# Designing a minibinder for a hemerythrin family protein from Rhodocyclales

Target: MDMRLEDWSDKLAFGIDVIDAQHKQLFELAASFEGNGDQIRVMKTLALLGNYVKEHFRDEEQLLELCAYPDLDAHRELHRTFRDMLRDLLADAGKMSLDEIADRVRYLINGWFYNHIMVADLDYVPLLKQRLGDTG

Starting binder: SKILEAIEKLKEAFEELIGKVSDPEKLEDLKEIYNFLSSIYEEIEAGEPDEEDEEFDEILIAALRKLAREYIRQLRQ

Structure prediction before any mutation:
């Protein structure tokens, strides 16, 4: 199964500062692994990715709840799918080559999560801007 | 608890690595991992993670432990 891998670009920025920053940070983390596949960098990437994903989903879901986003439950289910895929990667990581880990990280962030932003996250943008009183 | 003991052991392994590695970029990465482990230790000790997050953390710590053990073994050659 082929999935297009996309890098961060400004079209992913919704104009919601905290969300945009957190989304960009995930792509920066995935990119930091590219072209420098030593064991220490792998361990750092996995540690920080695990932490960033937990914090980002919590922050995003709290914001959606604050704004009474009607499809919050479906959105949480998508986040659980991503967490499950990351958990599977972590469980297998000790048996994988560095290149295999890099490919899985790229699939997760530059593939799946990119699509999540452009399809699912984009849907909440008009409501969040209205409820957060976005004047600029 | 078992996860807090696992984190302590892993921090000790990273302290050993920090004392043995001279490459500045690798040292910075190791220190970031060490600081992350300290942060997650404090969160768990404070009871902040829910059960799902704690399970996730256990799997993460186990993965890091396997990778660190392999690296240390390579250095002992």
């Amino acid at each position: 199964m082929d999935m297009r891998l996309e890098d961060w670009s400004d079209k992913l920025a919704f104009g919601i500062d905290v969300i945009d920053a957190q989304h960009k940070q995930l792509f920066e983390l995935a990119a930091s692994f590219e072209g420098n596949g030593d064991q220490i960098r792998v361990m750092k990437t996995l540690a920080l990715l695990g932490n960033y994903v937990k914090e980002h989903f919590r922050d995003e879901e709290q914001l959606l709840e604050l704004c009474a986003y009607p499809d919050l439950d479906a959105h949480r289910e998508l986040h659980r799918t991503f967490r499950d895929m990351l958990r599977d990667l972590l469980a297998d990581a000790g048996k994988m080559s560095l290149d295999e880990i890099a490919d899985r990280v790229r699939y997760l962030i530059n593939g799946w999560f990119y699509n999540h932003i452009m399809v699912a996250d984009l849907d909440y943008v008009p409501l969040l801007k209205q409820r957060l009183g976005d004047t600029g | 608890s078992k996860i807090l003991e696992a984190i302590e052991k892993l921090k000790e392994a990273f302290e050993e690595l920090i004392g043995k590695v001279s490459d500045p970029e690798k040292l910075e990465d190791l220190k970031e991992i060490y600081n992350f482990l300290s942060s997650i230790y404090e969160e768990i000790e404070a009871g902040e993670p829910d059960e799902e997050d704690e399970e996730f953390d256990e799997i993460l710590i186990a993965a890091l432990r396997k990778l660190a053990r392999e690296y240390i073994r390579q250095l002992r050659q």

All structures and outcomes here come from computer prediction, and none is measured in an experiment.

## Trial 1: phenylalanine in place of Leu60, serine in place of Lys66

How does the starting binder, our first reference, respond to these helix 3 substitutions?

Result: Predicted affinity falls sharply. Phe60 keeps leucine's contacts with the target's Ala47 and Leu90 and adds Gly50, while Ser66 nearly loses target Gly94. The ring may crowd a snug site, but either substitution could be responsible.

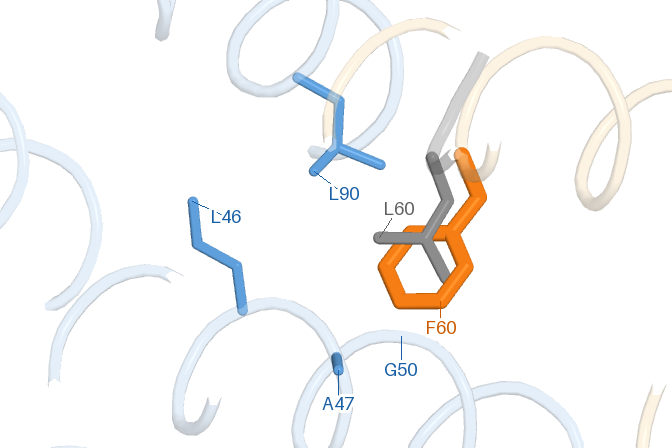
Phenylalanine in place of Leu60 near target Ala47, Gly50 and Leu90, with the old side chain gray, the new orange and target residues blue. These views use one predicted model apiece and draw its polar contacts as dashes; some don't hold up in repeat predictions, and the text doesn't count them.

## Trial 2: glutamine in place of Asp29, asparagine in place of Glu32

What happens when two acids on helix 2 become neutral?

Result: Predicted affinity is much lower. Asp29 loses its salt bridges to target Arg41 and Lys44, and Glu32 its bridge to Lys44. Gln29 rests against target Ile40 and Asn32 hardly reaches Lys44, probably leaving those positive charges poorly matched.

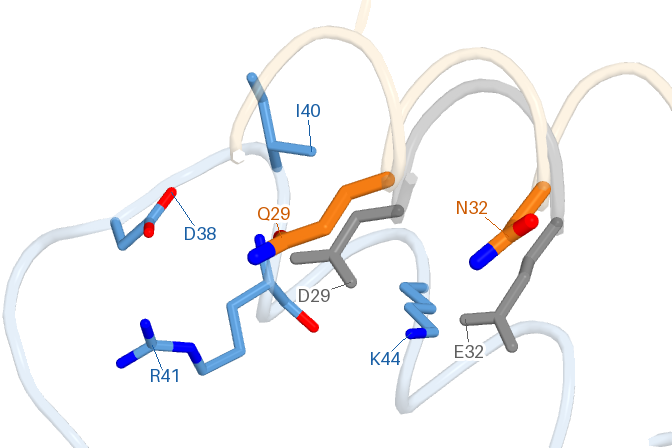
Glutamine in place of Asp29 and asparagine in place of Glu32, near target Ile40, Arg41 and Lys44.

## Trial 3: phenylalanine in place of Glu32, serine in place of Leu60

What follows from a larger residue on helix 2 and a smaller one on helix 3?

Result: The binder is less likely to bind, by the model. Phe32 lies against target Lys44 and Leu48 without a salt bridge. Ser60 loses target Ala47 and most of its contact with Leu90, plausibly leaving a hydrophobic gap.

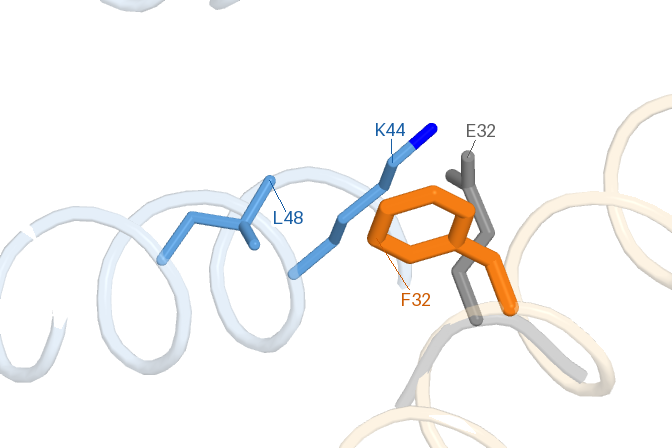
Phenylalanine in place of Glu32, beside target Lys44 and Leu48.

## Trial 4: histidine in place of Lys26, phenylalanine in place of Leu67

How do rings fare at these sites on helices 2 and 3?

Result: Predicted affinity falls. His26 adds a hydrogen bond to target Asp38. Phe67 gains target Val42 and Ile101 but loses the backbone hydrogen bond to Gln39, which binder Gln74 now bonds instead. Binder Asp53 also loses its bridge to target Arg83, so the losses may outweigh the gains.

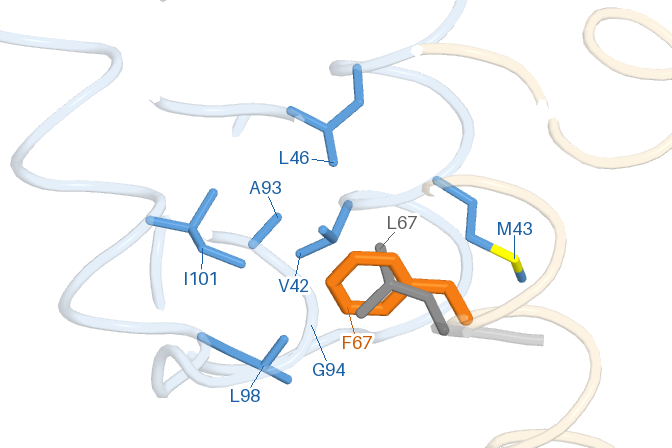
Phenylalanine in place of Leu67, among target Val42, Met43, Ala93 and Ile101.

## Trial 5: tyrosine in place of Asp29, threonine in place of Ala68

What do two hydroxyl-bearing side chains do on helices 2 and 3?

Result: Predicted affinity is lower. Tyr29 touches target Ile40, Arg41 and Lys44 and hydrogen-bonds to Arg41, but cannot replace aspartate's salt bridges, the likely cost. Thr68, like alanine, only grazes target Met43.

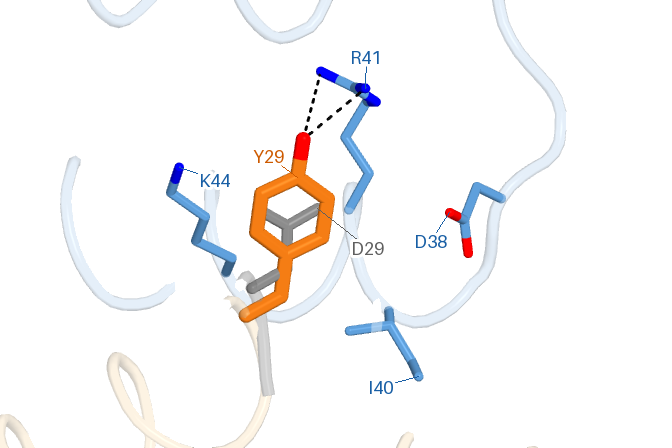
Tyrosine in place of Asp29, near target Ile40, Arg41 and Lys44.

## Trial 6: valine in place of Leu30, leucine in place of Ala68

Does it matter if helix 2 loses bulk and helix 3 gains it?

Result: Predicted affinity barely changes, and the reference stays. Val30 still meets target Ile40, and Leu68 reaches Met43. Contacts lost elsewhere, with target Lys54 and Gly94, may offset that gain.

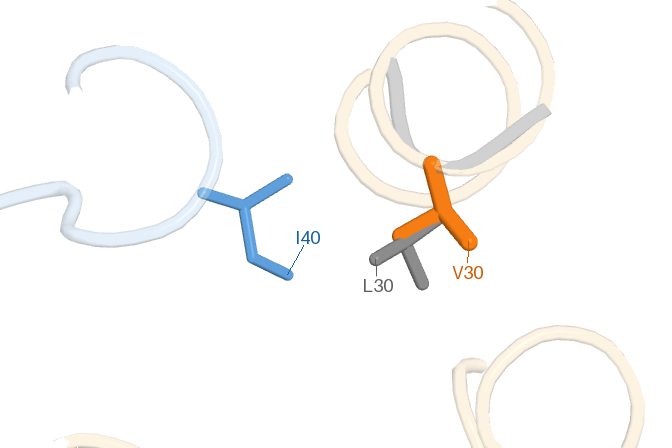
Valine in place of Leu30, beside target Ile40.

## Trial 7: valine in place of Phe56, alanine in place of Ile59

What comes of shrinking two hydrophobic residues on helix 3?

Result: Predicted affinity rises, and this design becomes the reference. Phe56 spanned target Gly50, Lys54, Leu86, Arg87 and Leu90, whereas Val56 meets Arg83 and Arg87. Ala59 keeps target Leu90 but gives up Arg87 and Ala91.

Meanwhile, binder Glu43 gains a salt bridge to target Lys54, and binder Glu52 reaches target Arg80. Less bulk may let the helices settle against this basic patch, though neither substitution is tested alone.

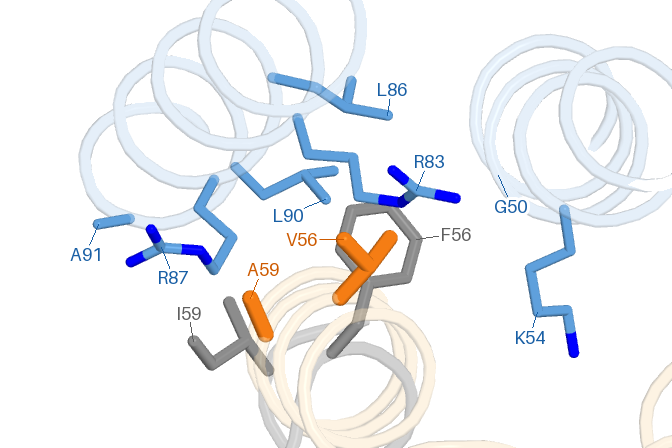
Valine in place of Phe56 and alanine in place of Ile59, near target Arg83, Arg87 and Leu90.

## Trial 8: glutamine in place of Glu43, tryptophan in place of Ala68

What if helix 2 gives up a charge and helix 3 takes on a large ring?

Result: Predicted affinity holds steady, so neither is kept. Gln43 trades the salt bridge to target Lys54 for a hydrogen bond, perhaps compensating by removing repulsion with target Glu55. Trp68 scarcely contacts target Met43.

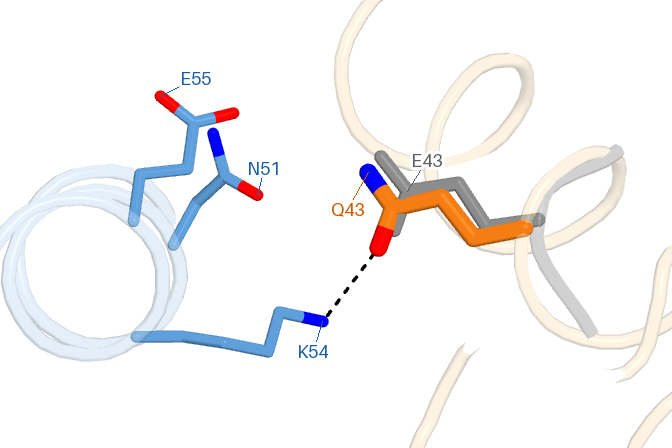
Glutamine in place of Glu43, near target Asn51, Lys54 and Glu55.

## Trial 9: threonine in place of Phe36, glutamate in place of Asp53

How does the model judge a smaller residue on helix 2 and a longer acid on helix 3?

Result: Predicted affinity is higher, and both substitutions join the reference. Thr36 keeps the ring's contacts with target Ala47 and Asn51. Glu53 bridges to target Arg58 where aspartate bridged to Arg83, and binder Glu43 now pairs with Arg58 too. Better charge pairing may explain the gain, with either substitution contributing.

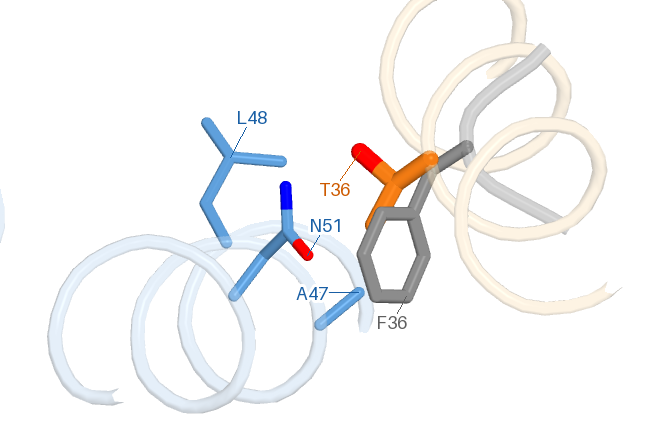
Threonine in place of Phe36, near target Ala47, Leu48 and Asn51.

## Trial 10: proline in place of Glu55, asparagine in place of Ala59

What effect does this pair have early in helix 3?

Result: Predicted affinity is about the same, and the reference stands. Pro55 touches target Arg87 but loses the salt bridge. Asn59 hydrogen-bonds to that arginine's backbone and adds target Ala91, possibly balancing the loss.

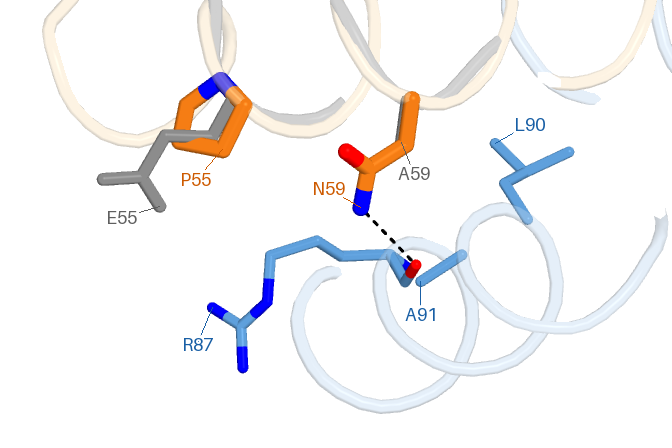
Proline in place of Glu55 and asparagine in place of Ala59, near target Arg87, Leu90 and Ala91.

## Trial 11: histidine in place of Thr36, phenylalanine in place of Leu67

How does Phe67 fare with a different partner on helix 2?

Result: By the model, the binder is less likely to bind. His36 adds a hydrogen bond to the backbone of target Ala47. Phe67 gains target Ala93 and Ile101 but again forfeits the bond to Gln39, making it the suspect, though never isolated.

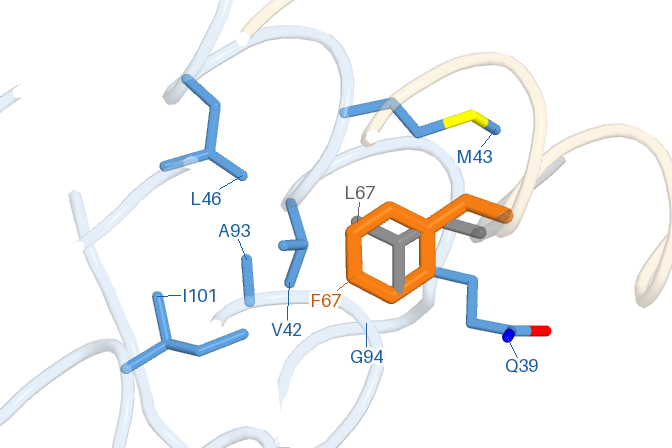
Phenylalanine in place of Leu67, near target Gln39, Met43, Ala93 and Ile101.

## Trial 12: isoleucine in place of Glu32, valine in place of Ile33

What happens with two branched hydrophobic neighbours on helix 2?

Result: Predicted affinity hardly moves, and neither is retained. Ile32 keeps contact with target Lys44 and Leu48 without the salt bridge, and Val33 still meets target Met43 and Lys44. This suggests Asp29 matters more than Glu32 in trial 2.

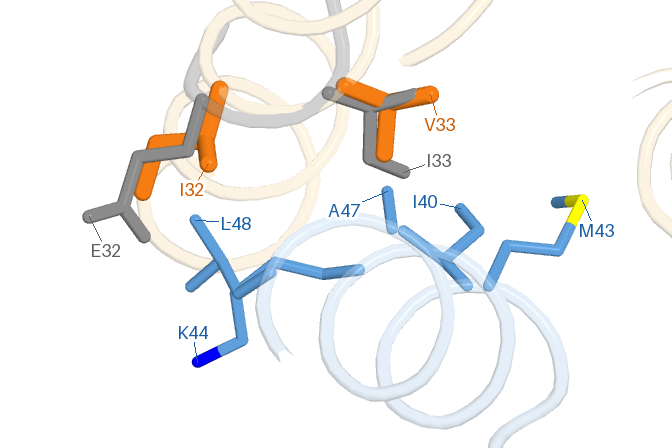
Isoleucine in place of Glu32 and valine in place of Ile33, near target Met43, Lys44 and Leu48.

## Trial 13: lysine in place of Glu48, isoleucine in place of Leu64

What follows from reversing a loop charge and reshaping a helix 3 residue?

Result: Predicted affinity stays level, leaving the reference unchanged. Lys48 brings a like charge near target Arg58, which glutamate only brushed. Ile64 swaps target Met43 for Ala47, perhaps an even exchange.

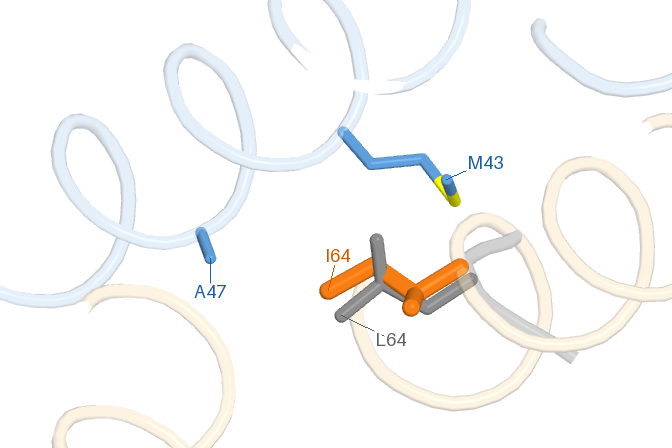
Isoleucine in place of Leu64, near target Met43 and Ala47.

## Trial 14: leucine in place of Phe14, glutamate in place of Ala59

What if helix 1 loses a ring and helix 3 gains an acid?

Result: Predicted affinity is similar, so the reference remains. Leu14 largely withdraws from target Met43. Glu59 extends beyond target Leu90 to Arg87 and Ala91, but forms no salt bridge.

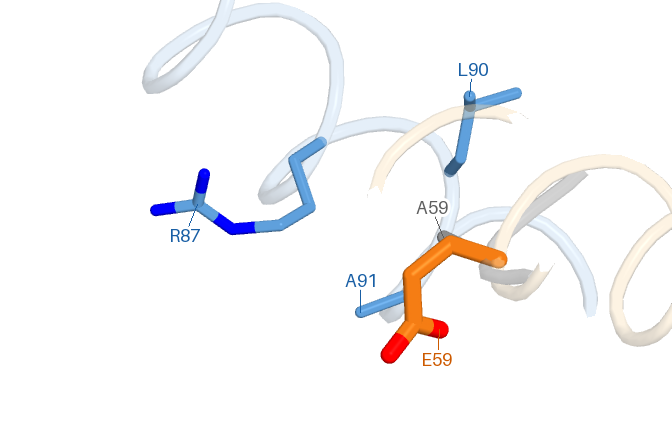
Glutamate in place of Ala59, near target Arg87, Leu90 and Ala91.

## Trial 15: alanine in place of Glu43, arginine in place of Glu53

What comes of removing a charge on helix 2 and reversing one on helix 3?

Result: Predicted affinity falls. Ala43 loses the salt bridges to target Lys54 and Arg58. Arg53 still touches Lys54 but no longer pairs with Arg58. New contacts with target Leu48 and Asn51 apparently cannot compensate.

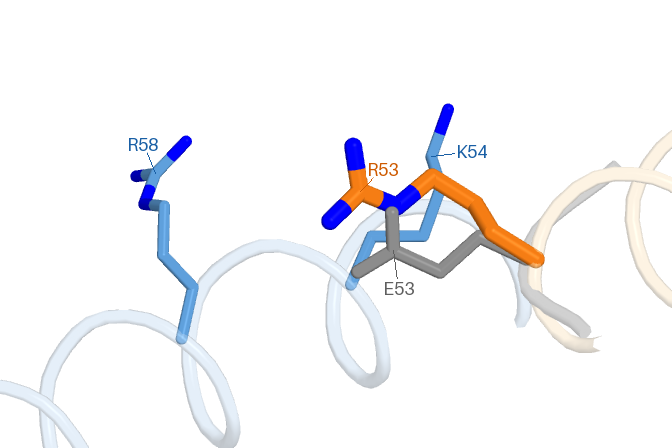
Arginine in place of Glu53, near target Lys54 and Arg58.

## Trial 16: methionine in place of Phe14, serine in place of Leu30

How do these substitutions on helices 1 and 2 compare with the reference?

Result: Predicted affinity is essentially unchanged, and neither is kept. Met14 and Ser30 only skim target Met43 and Ile40, respectively, suggesting that the original contacts contribute little.

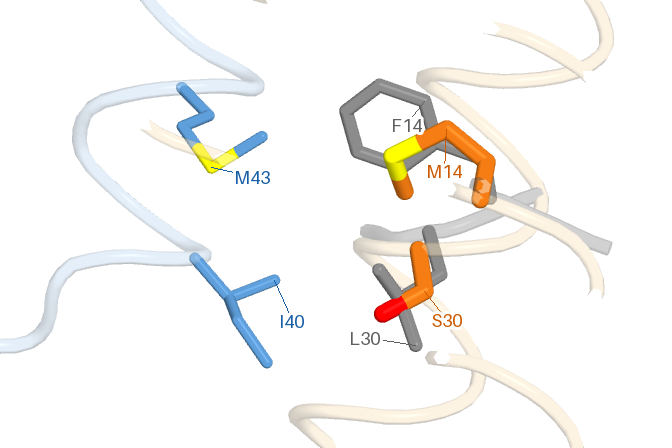
Methionine in place of Phe14 and serine in place of Leu30, near target Ile40 and Met43.

## The final design

The best design comes from trial 9 and carries Thr36, Glu53, Val56 and Ala59. Its interface is confidently modelled, and its predicted affinity is higher than the starting binder's.

Final binder: SKILEAIEKLKEAFEELIGKVSDPEKLEDLKEIYNTLSSIYEEIEAGEPDEEEEEVDEALIAALRKLAREYIRQLRQ

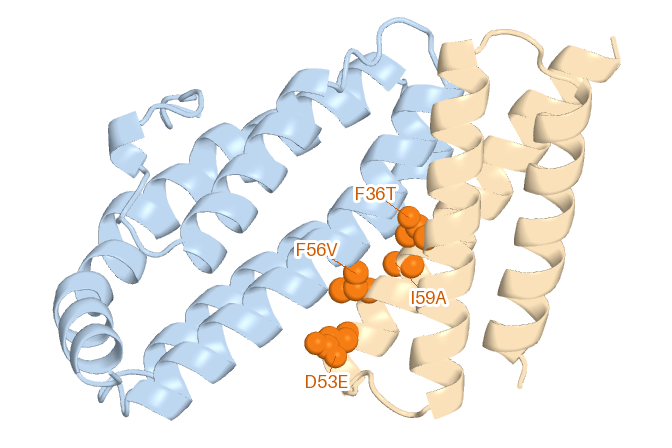
The whole final complex, with the target pale blue, the binder pale orange and side chains that differ from the start as orange spheres.

## What this target wants

Because substitutions come in pairs, single-position lessons are inferences. The predictions favor acids facing the target's basic patches: binder Asp29 against target Arg41 and Lys44, and binder Glu43 and Glu53 against target Lys54 and Arg58.

Between these patches, they favor medium-sized hydrophobic residues: binder Leu60 against target Ala47 and Leu90, and binder Leu67 against target Met43, with its backbone bond to Gln39 intact. Compact side chains suit binder positions 36 and 56, while 14, 30, 59 and 68 appear tolerant.

The predictions argue against neutralizing binder Asp29, stripping the acids from both 43 and 53, shrinking Leu60 to serine, or placing phenylalanine at 60 or 67. Extra contacts alone do not reliably raise predicted affinity.